The binder covers a largely helical surface of the target, a DUF6879 domain-containing protein from Streptosporangiales, where exposed hydrophobic side chains lie among charged ones.

Target sequence: MELISAERRNELILSSRTRLKLELRDRYAVDSTLFDAWRRGDAGTVRELTAPAATRVAAQVADGVSVRRIKVLSEPPSDYMRHMLDVSGVLVEAGEDIRWLPRRLASNVLLPANDFNVLDGTSVVFNVLDGDDSPAEQQLWTSMEVVNRCVSAFEDAWEFAIPHRDYLST

The starting design, a 78-residue minibinder: SIFEEELRRLLEEVRRIRPGGSPNAKRKLIALLIAYDMFDDFYDMAPFAEAVKGSSGTQSFFDAVEEELERQLERYEQ

Structure prediction before any mutation:
Amino acid sequence: MELISAERRNELILSSRTRLKLELRDRYAVDSTLFDAWRRGDAGTVRELTAPAATRVAAQVADGVSVRRIKVLSEPPSDYMRHMLDVSGVLVEAGEDIRWLPRRLASNVLLPANDFNVLDGTSVVFNVLDGDDSPAEQQLWTSMEVVNRCVSAFEDAWEFAIPHRDYLST
Amino acid sequence: SIFEEELRRLLEEVRRIRPGGSPNAKRKLIALLIAYDMFDDFYDMAPFAEAVKGSSGTQSFFDAVEEELERQLERYEQ
Repeated sequence: MELISAERRNELILSSRTRLKLELRDRYAVDSTLFDAWRRGDAGTVRELTAPAATRVAAQVADGVSVRRIKVLSEPPSDYMRHMLDVSGVLVEAGEDIRWLPRRLASNVLLPANDFNVLDGTSVVFNVLDGDDSPAEQQLWTSMEVVNRCVSAFEDAWEFAIPHRDYLST
Repeated sequence: SIFEEELRRLLEEVRRIRPGGSPNAKRKLIALLIAYDMFDDFYDMAPFAEAVKGSSGTQSFFDAVEEELERQLERYEQ
């Protein structure tokens, strides 16, 4: 295990061709500009703030990058997660394969304690949060035992996770 | 590296939008930073979120973002 900077994490992710991303939290303590625009119903600002992300994702997918993403959530969704549900369609239309895993469907799935991104099947980066849901550290693991456990956990959860369009229609 | 190239492109774009006097210049910058965050998992803004703490206006916000980008690019200098 190696502690890495956010910059090093971003470099590793951007250089990867396949990504298995697991997001476990109902809230993250990040910049609130997008969430605040969403909460006040400012659809124009929400579109402006998300359009560059859609463009970047579409370019990566067109270049052959494969992203599968599982978002674990509690139900009924918090306002934060409702906003994430609403804005994730932009990424799905751009080519990310996003599925939602309600905790009510996850009781028999063994997941690690921290969010992760498996990169190219050869490394995994864990995002460790502090007690206030703020980023605390980034951990790079290249042990194939750890990587394979994360891949297995992701694939098990993926089978129960609901594709974005299907989740919205329920 | 691909990451260095992306950082240089982001810095160029930040500099391009900064002097326009646009009432939405700060919002355009936030949209660019969110693009990196949404691509990764919404944590990638942590260095920029820390850098912009205490900024009190649009110009000091841009100063903080440019300084952080220049700091990250320093590791590619020889």

Every structure and outcome here is computed, with the modelled interface judged and nothing measured. Each candidate is made from, and compared with, the incumbent, the best design so far. Replaced residues belong to the binder, and the partners they contact belong to the target.

## Candidate 1

Carrying valine in place of Ile30, asparagine in place of Glu68 and glutamate in place of Arg75, the binder is predicted to bind worse than the incumbent. No reliable placement emerges. Arg75 forms a salt bridge with target Glu11 and lies against Glu7, so reversing its charge plausibly brings repulsion, though the other replacements may contribute.

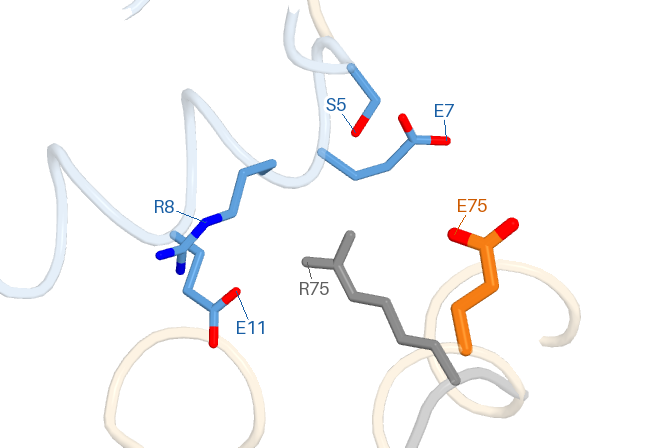
Glutamate in place of Arg75, laid onto the earlier pose near target Glu7 and Glu11, with the old side chain gray, the new orange and target residues blue. The close-ups each come from a single predicted structure, whose polar contacts are dashed; the text goes by what most predictions agree on, which may be fewer bonds.

## Candidate 2

For lysine in place of Ser1, tyrosine in place of Lys28 and tyrosine in place of Ile34, predicted binding is lower. The binder's position becomes uncertain. Only Ile34 has a substantial contact to lose, with target Leu49, and a bulky ring may fit poorly there.

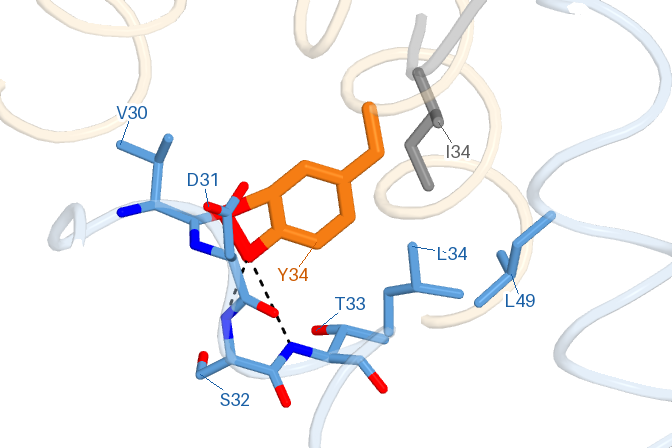
Tyrosine in place of Ile34, with target Thr33, Leu34 and Leu49.

## Candidate 3

The replacements are leucine in place of Phe3 and glutamate in place of Asp37, and predicted binding improves. Phe3 rests against target Glu7, Asn10, Glu11 and Leu14, whereas leucine keeps only Glu11. Neither acid at position 37 makes a lasting contact.

The gain may arise elsewhere: binder Asp40 forms a salt bridge with target Lys21, and binder Phe42 meets target Leu34 and Thr50, although binder Tyr76 loses its hydrogen bond to Glu11. Both replacements carry forward.

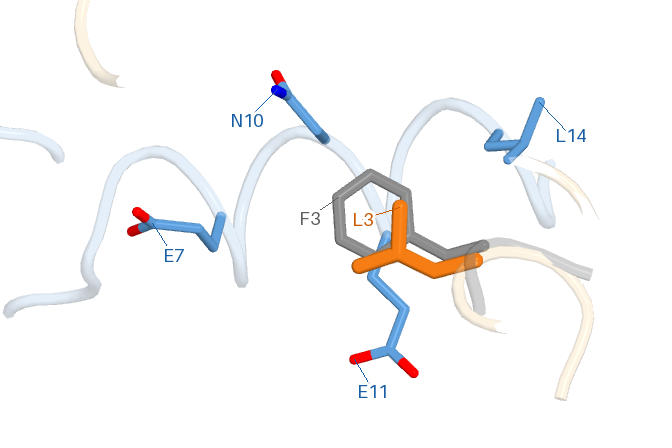
Leucine in place of Phe3, with target Glu7, Asn10, Glu11 and Leu14.

## Candidate 4

With tryptophan in place of Ile2 and phenylalanine in place of Ala35, predicted binding falls sharply. No dependable pose remains. Ile2 touches target Leu14, while Ala35 nestles against Pro52 and Ala53 and makes a backbone hydrogen bond to Arg56. So close an approach probably leaves little room for a ring.

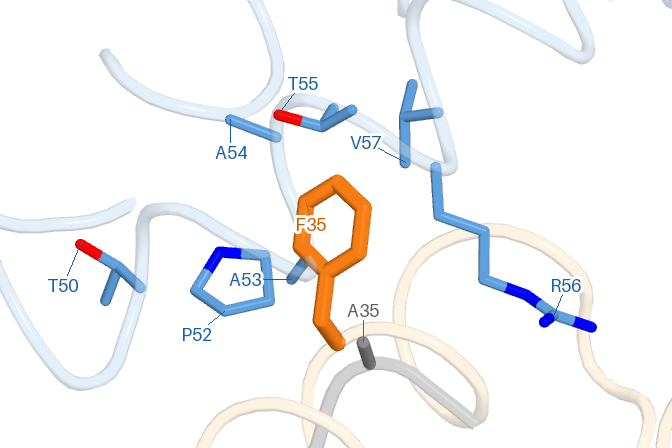
Phenylalanine in place of Ala35, laid onto the earlier pose beside target Pro52, Ala53 and Arg56.

## Candidate 5

Carrying glutamine in place of Ser1 and alanine in place of Leu3, the binder is expected to bind far worse. Its placement is unresolved. Ser1 only grazes target Glu11, while Leu3 leans on it, making the loss of leucine's bulk the likelier cause.

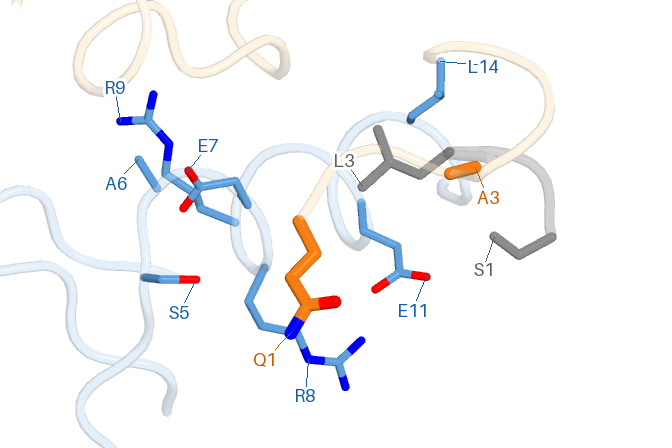
Alanine in place of Leu3 and glutamine in place of Ser1, laid onto the earlier pose near target Glu7, Glu11 and Leu14.

## Candidate 6

For alanine in place of Ile2, threonine in place of Tyr43 and phenylalanine in place of Ala49, predicted binding is higher. The pose shifts. Tyr43 gives up a broad patch including target Val30, Leu34 and His83, and threonine lies against Arg9 instead. Ala2 keeps the Leu14 contact, adds Ser15 and hydrogen-bonds through its backbone to Glu11. Phe49 reaches target Asp31, where alanine had no regular partner.

The smaller residues may let the binder settle differently, but credit cannot be divided. All three replacements enter the incumbent.

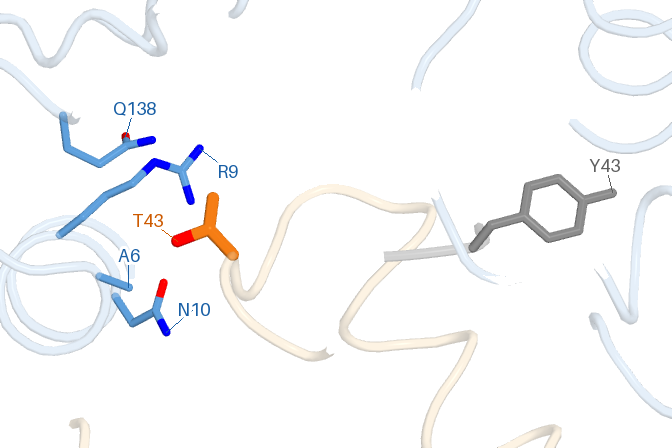
Threonine in place of Tyr43, with the old binder laid onto the new pose near target Ala6, Arg9 and Asn10.

## Candidate 7

Here the replacements are proline in place of Lys26 and glutamine in place of Lys28, and predicted binding worsens greatly. Neither lysine holds the target, and glutamine merely brushes Glu48. Proline may distort the binder's second helix, which could explain why binder Phe39 loses its backbone hydrogen bond to target Arg69 and binder Thr43 leaves Arg9.

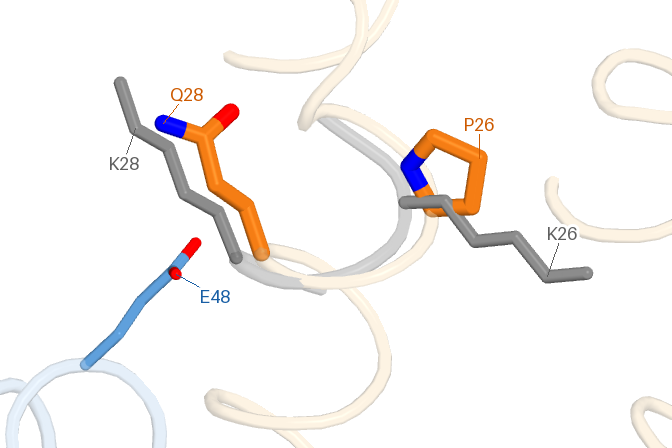
Proline in place of Lys26 and glutamine in place of Lys28, with target Glu48.

## Candidate 8

With glycine in place of Glu6, methionine in place of Arg27 and valine in place of Phe49, modelled binding drops steeply. No trustworthy complex results. The replacements remove the charges behind two salt bridges, binder Glu6 to target Arg56 and binder Arg27 to target Glu48, along with the ring against Asp31. Any of these losses could matter.

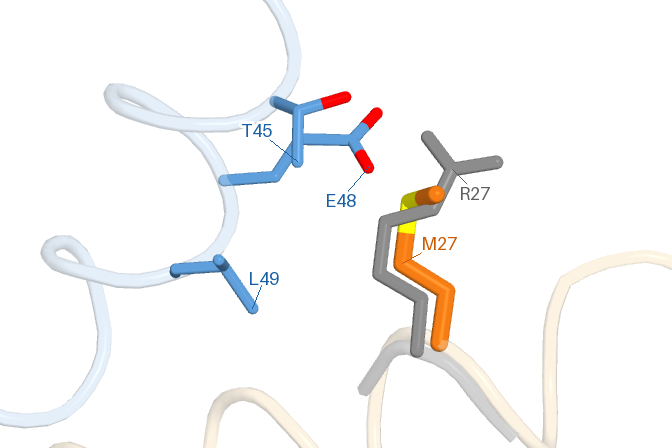
Methionine in place of Arg27, laid onto the earlier pose by target Thr45, Glu48 and Leu49.

## Candidate 9

Carrying aspartate in place of Ala35 and histidine in place of Phe42, the binder is predicted to bind much worse. The pose is uncertain. Aspartate brings charge to the snug site at target Pro52 and Ala53, and histidine is more polar than the ring now lying on Asn10 and Leu14. Both plausibly spoil nonpolar packing.

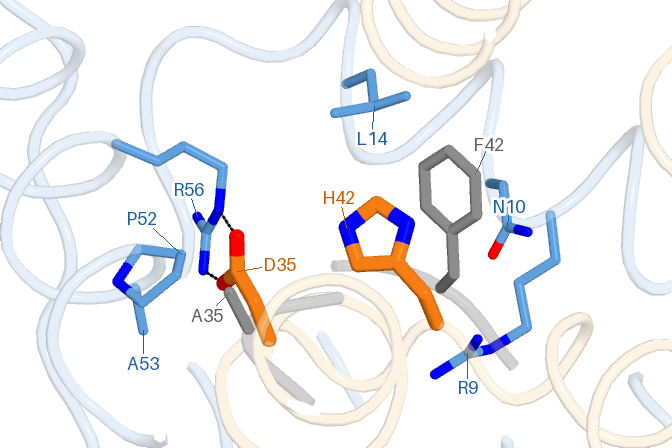
Aspartate in place of Ala35 and histidine in place of Phe42, with target Asn10, Leu14, Pro52 and Ala53.

## Candidate 10

For glycine in place of Ala31, isoleucine in place of Phe39 and valine in place of Thr43, computed binding is far lower. No convincing placement survives. Glycine removes a methyl group from against target Leu49 and Pro52 and may loosen the helix. The other replacements alter residues touching Ala53, Leu91 and Arg9, so the cause stays open.

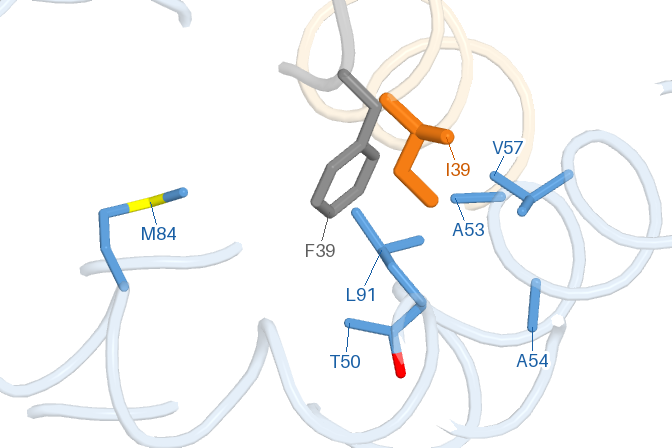
Isoleucine in place of Phe39, laid onto the earlier pose near target Ala53, Val57 and Leu91.

## Candidate 11

The replacements are alanine in place of Leu3, phenylalanine in place of Ile30 and alanine in place of Ile34, and predicted binding worsens markedly. The binder cannot be placed with certainty. Leu3 now spans target Glu7, Asn10, Glu11 and Leu14, and Ile34 covers target Leu34 and Leu49. Alanines would probably leave gaps at both sites, while phenylalanine may crowd Thr33.

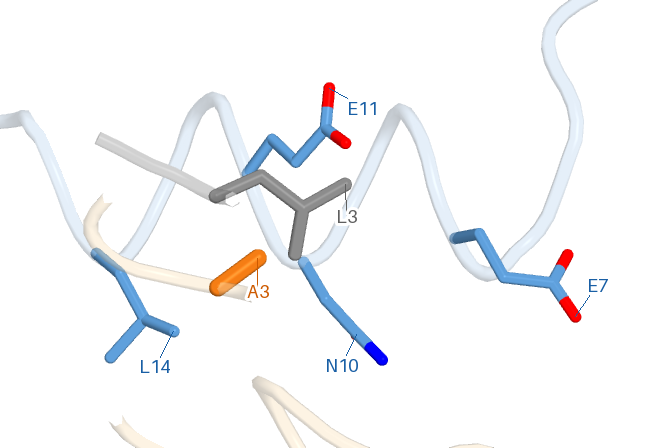
Alanine in place of Leu3, with target Glu7, Asn10, Glu11 and Leu14.

## Candidate 12

With valine in place of Leu32, valine in place of Ile34 and arginine in place of Glu37, predicted binding falls a long way. Both valines keep their predecessors' partners. Arginine still touches target Val30 but lacks glutamate's hydrogen bond to the Asp31 backbone, perhaps because it cannot accept one. Binder Ala2 and Phe39 also lose backbone hydrogen bonds, and binder Arg9 comes near target Arg56, a like charge.

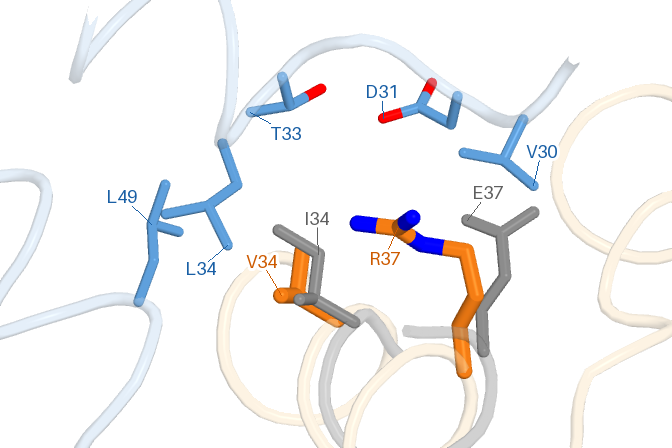
Valine in place of Ile34 and arginine in place of Glu37, with target Val30, Asp31, Leu34 and Leu49.

## Candidate 13

Carrying leucine in place of Glu37, glutamate in place of Asp40 and asparagine in place of Asp41, the binder is expected to bind far worse. Its pose is unreliable. Leucine cannot supply the side-chain hydrogen bond to target Asp31. The aspartates make only glancing contacts, which say little about their share of the loss.

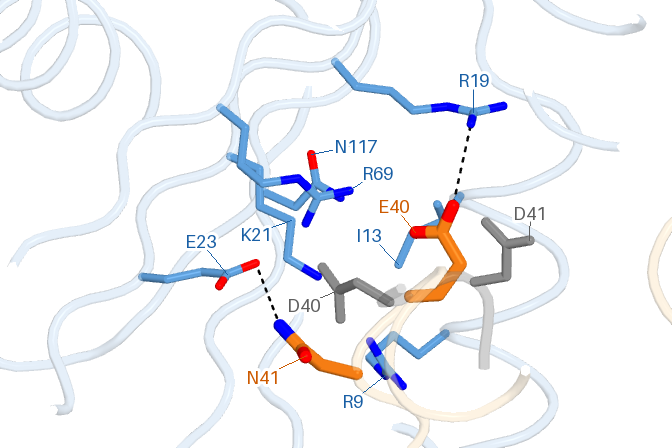
Glutamate in place of Asp40 and asparagine in place of Asp41, with target Arg9, Ile13, Arg19 and Lys21.

## Candidate 14

For isoleucine in place of Glu6, leucine in place of Ile30 and valine in place of Ile34, predicted binding is much lower. No firm placement appears. The replacements facing target Thr33, Leu34 and Leu49 are conservative, so suspicion falls on removing the salt bridge to Arg56.

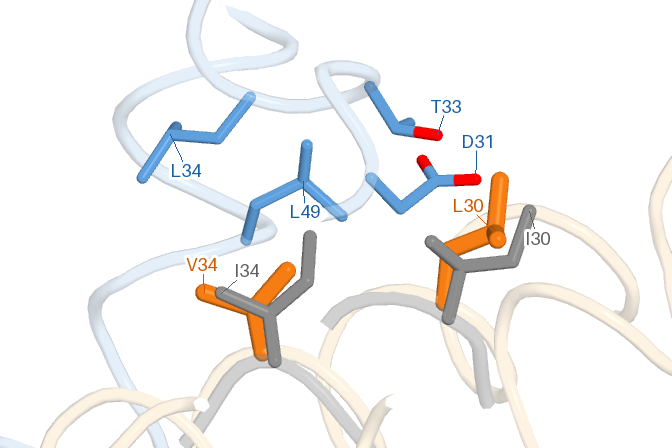
Valine in place of Ile34 and leucine in place of Ile30, with target Thr33, Leu34 and Leu49.

## Candidate 15

This time the replacements are isoleucine in place of Leu3, leucine in place of Ala31 and lysine in place of Phe42, and modelled binding worsens severely. The complex is poorly defined. Leucine may be too large against target Leu49 and Pro52, lysine puts a charge beside Leu14, and isoleucine branches differently against Glu11.

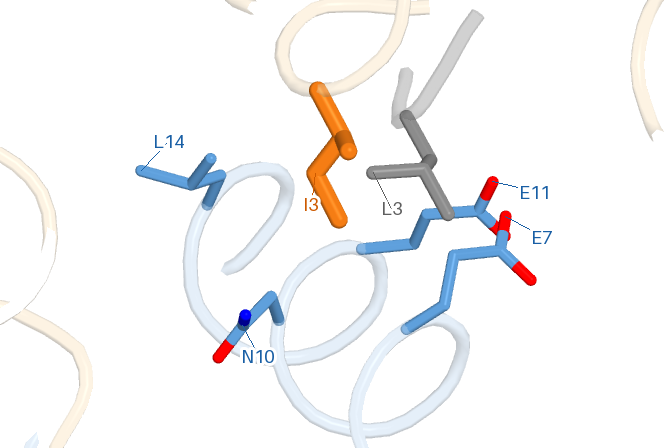
Isoleucine in place of Leu3, with target Glu7, Asn10, Glu11 and Leu14.

## Candidate 16

With tyrosine in place of Glu37, glycine in place of Lys53 and methionine in place of Arg75, predicted binding falls heavily. Tyrosine lets go of target Val30 and Asp31, and glycine loses a faint Asp31 contact. Methionine still touches Glu7 but cannot keep arginine's salt bridge to it. The lost polar links probably contribute.

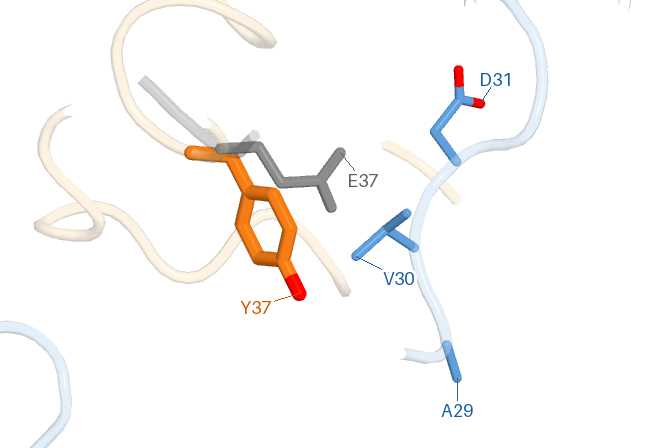
Tyrosine in place of Glu37, with target Ala29, Val30 and Asp31.

## Candidate 17

Carrying glutamine in place of Lys28, threonine in place of Phe39 and leucine in place of Phe42, the binder is predicted to bind better than the incumbent. Threonine trades contacts with target Ala53, Leu91 and Arg69 for one with Arg56. Leu42 keeps Asn10 and Leu14, and binder Met38 gains target Thr50, suggesting that smaller neighbours let it settle in.

Gln28 makes no lasting contact, and its presence here points to proline as the problem in candidate 7. All three replacements are kept.

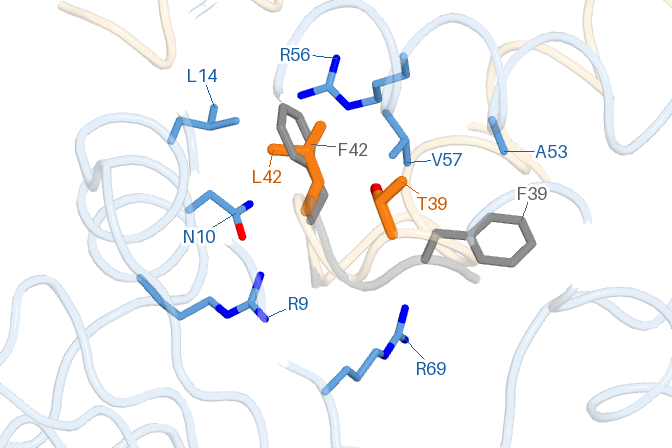
Threonine in place of Phe39 and leucine in place of Phe42, with target Asn10, Leu14, Ala53 and Arg56.

## What the target wants

Candidate 17 is the best design overall, with a confidently modelled interface and predicted binding far better than at the start.

Final sequence: SALEEELRRLLEEVRRIRPGGSPNAKRQLIALLIAYEMTDDLTDMAPFFEAVKGSSGTQSFFDAVEEELERQLERYEQ

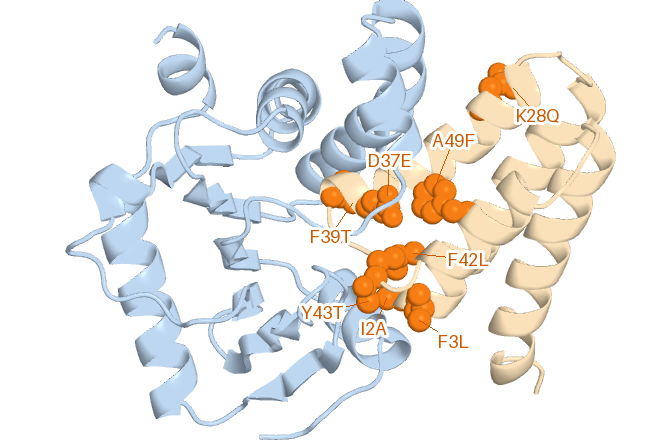
The final complex, with the target pale blue, the binder pale orange and side chains that differ from the start as orange spheres.

Since replacements always come in groups, each positional preference is an inference. The predictions favor a close-fitting hydrophobic second helix on the binder: Ala31 and Ala35 against target Pro52, Ile30 on Thr33, Ile34 on target Leu34 and Leu49, and Met38 reaching Val87 and Leu91. Along the target's first helix they favor a small Ala2, leucines at binder positions 3 and 42, and Thr43. Position 39 needs no ring, while binder Phe49 supplies one against Asp31.

Around this packing, the models favor complementary polar groups. Binder Glu6 pairs with target Arg56, Arg27 with Glu48, Arg75 with Glu7 and Lys53 with Asp31, whose backbone also bonds to binder Glu37. Binder Asp40 meets target Arg9 and Lys21, and Asp41 meets Arg19 and Arg56.

The predictions argue against enlarging binder positions 31 and 35, trimming 3 or 34 to alanine, making 42 polar, putting proline in the second helix, or removing the charges at 6, 27, 37 and 75.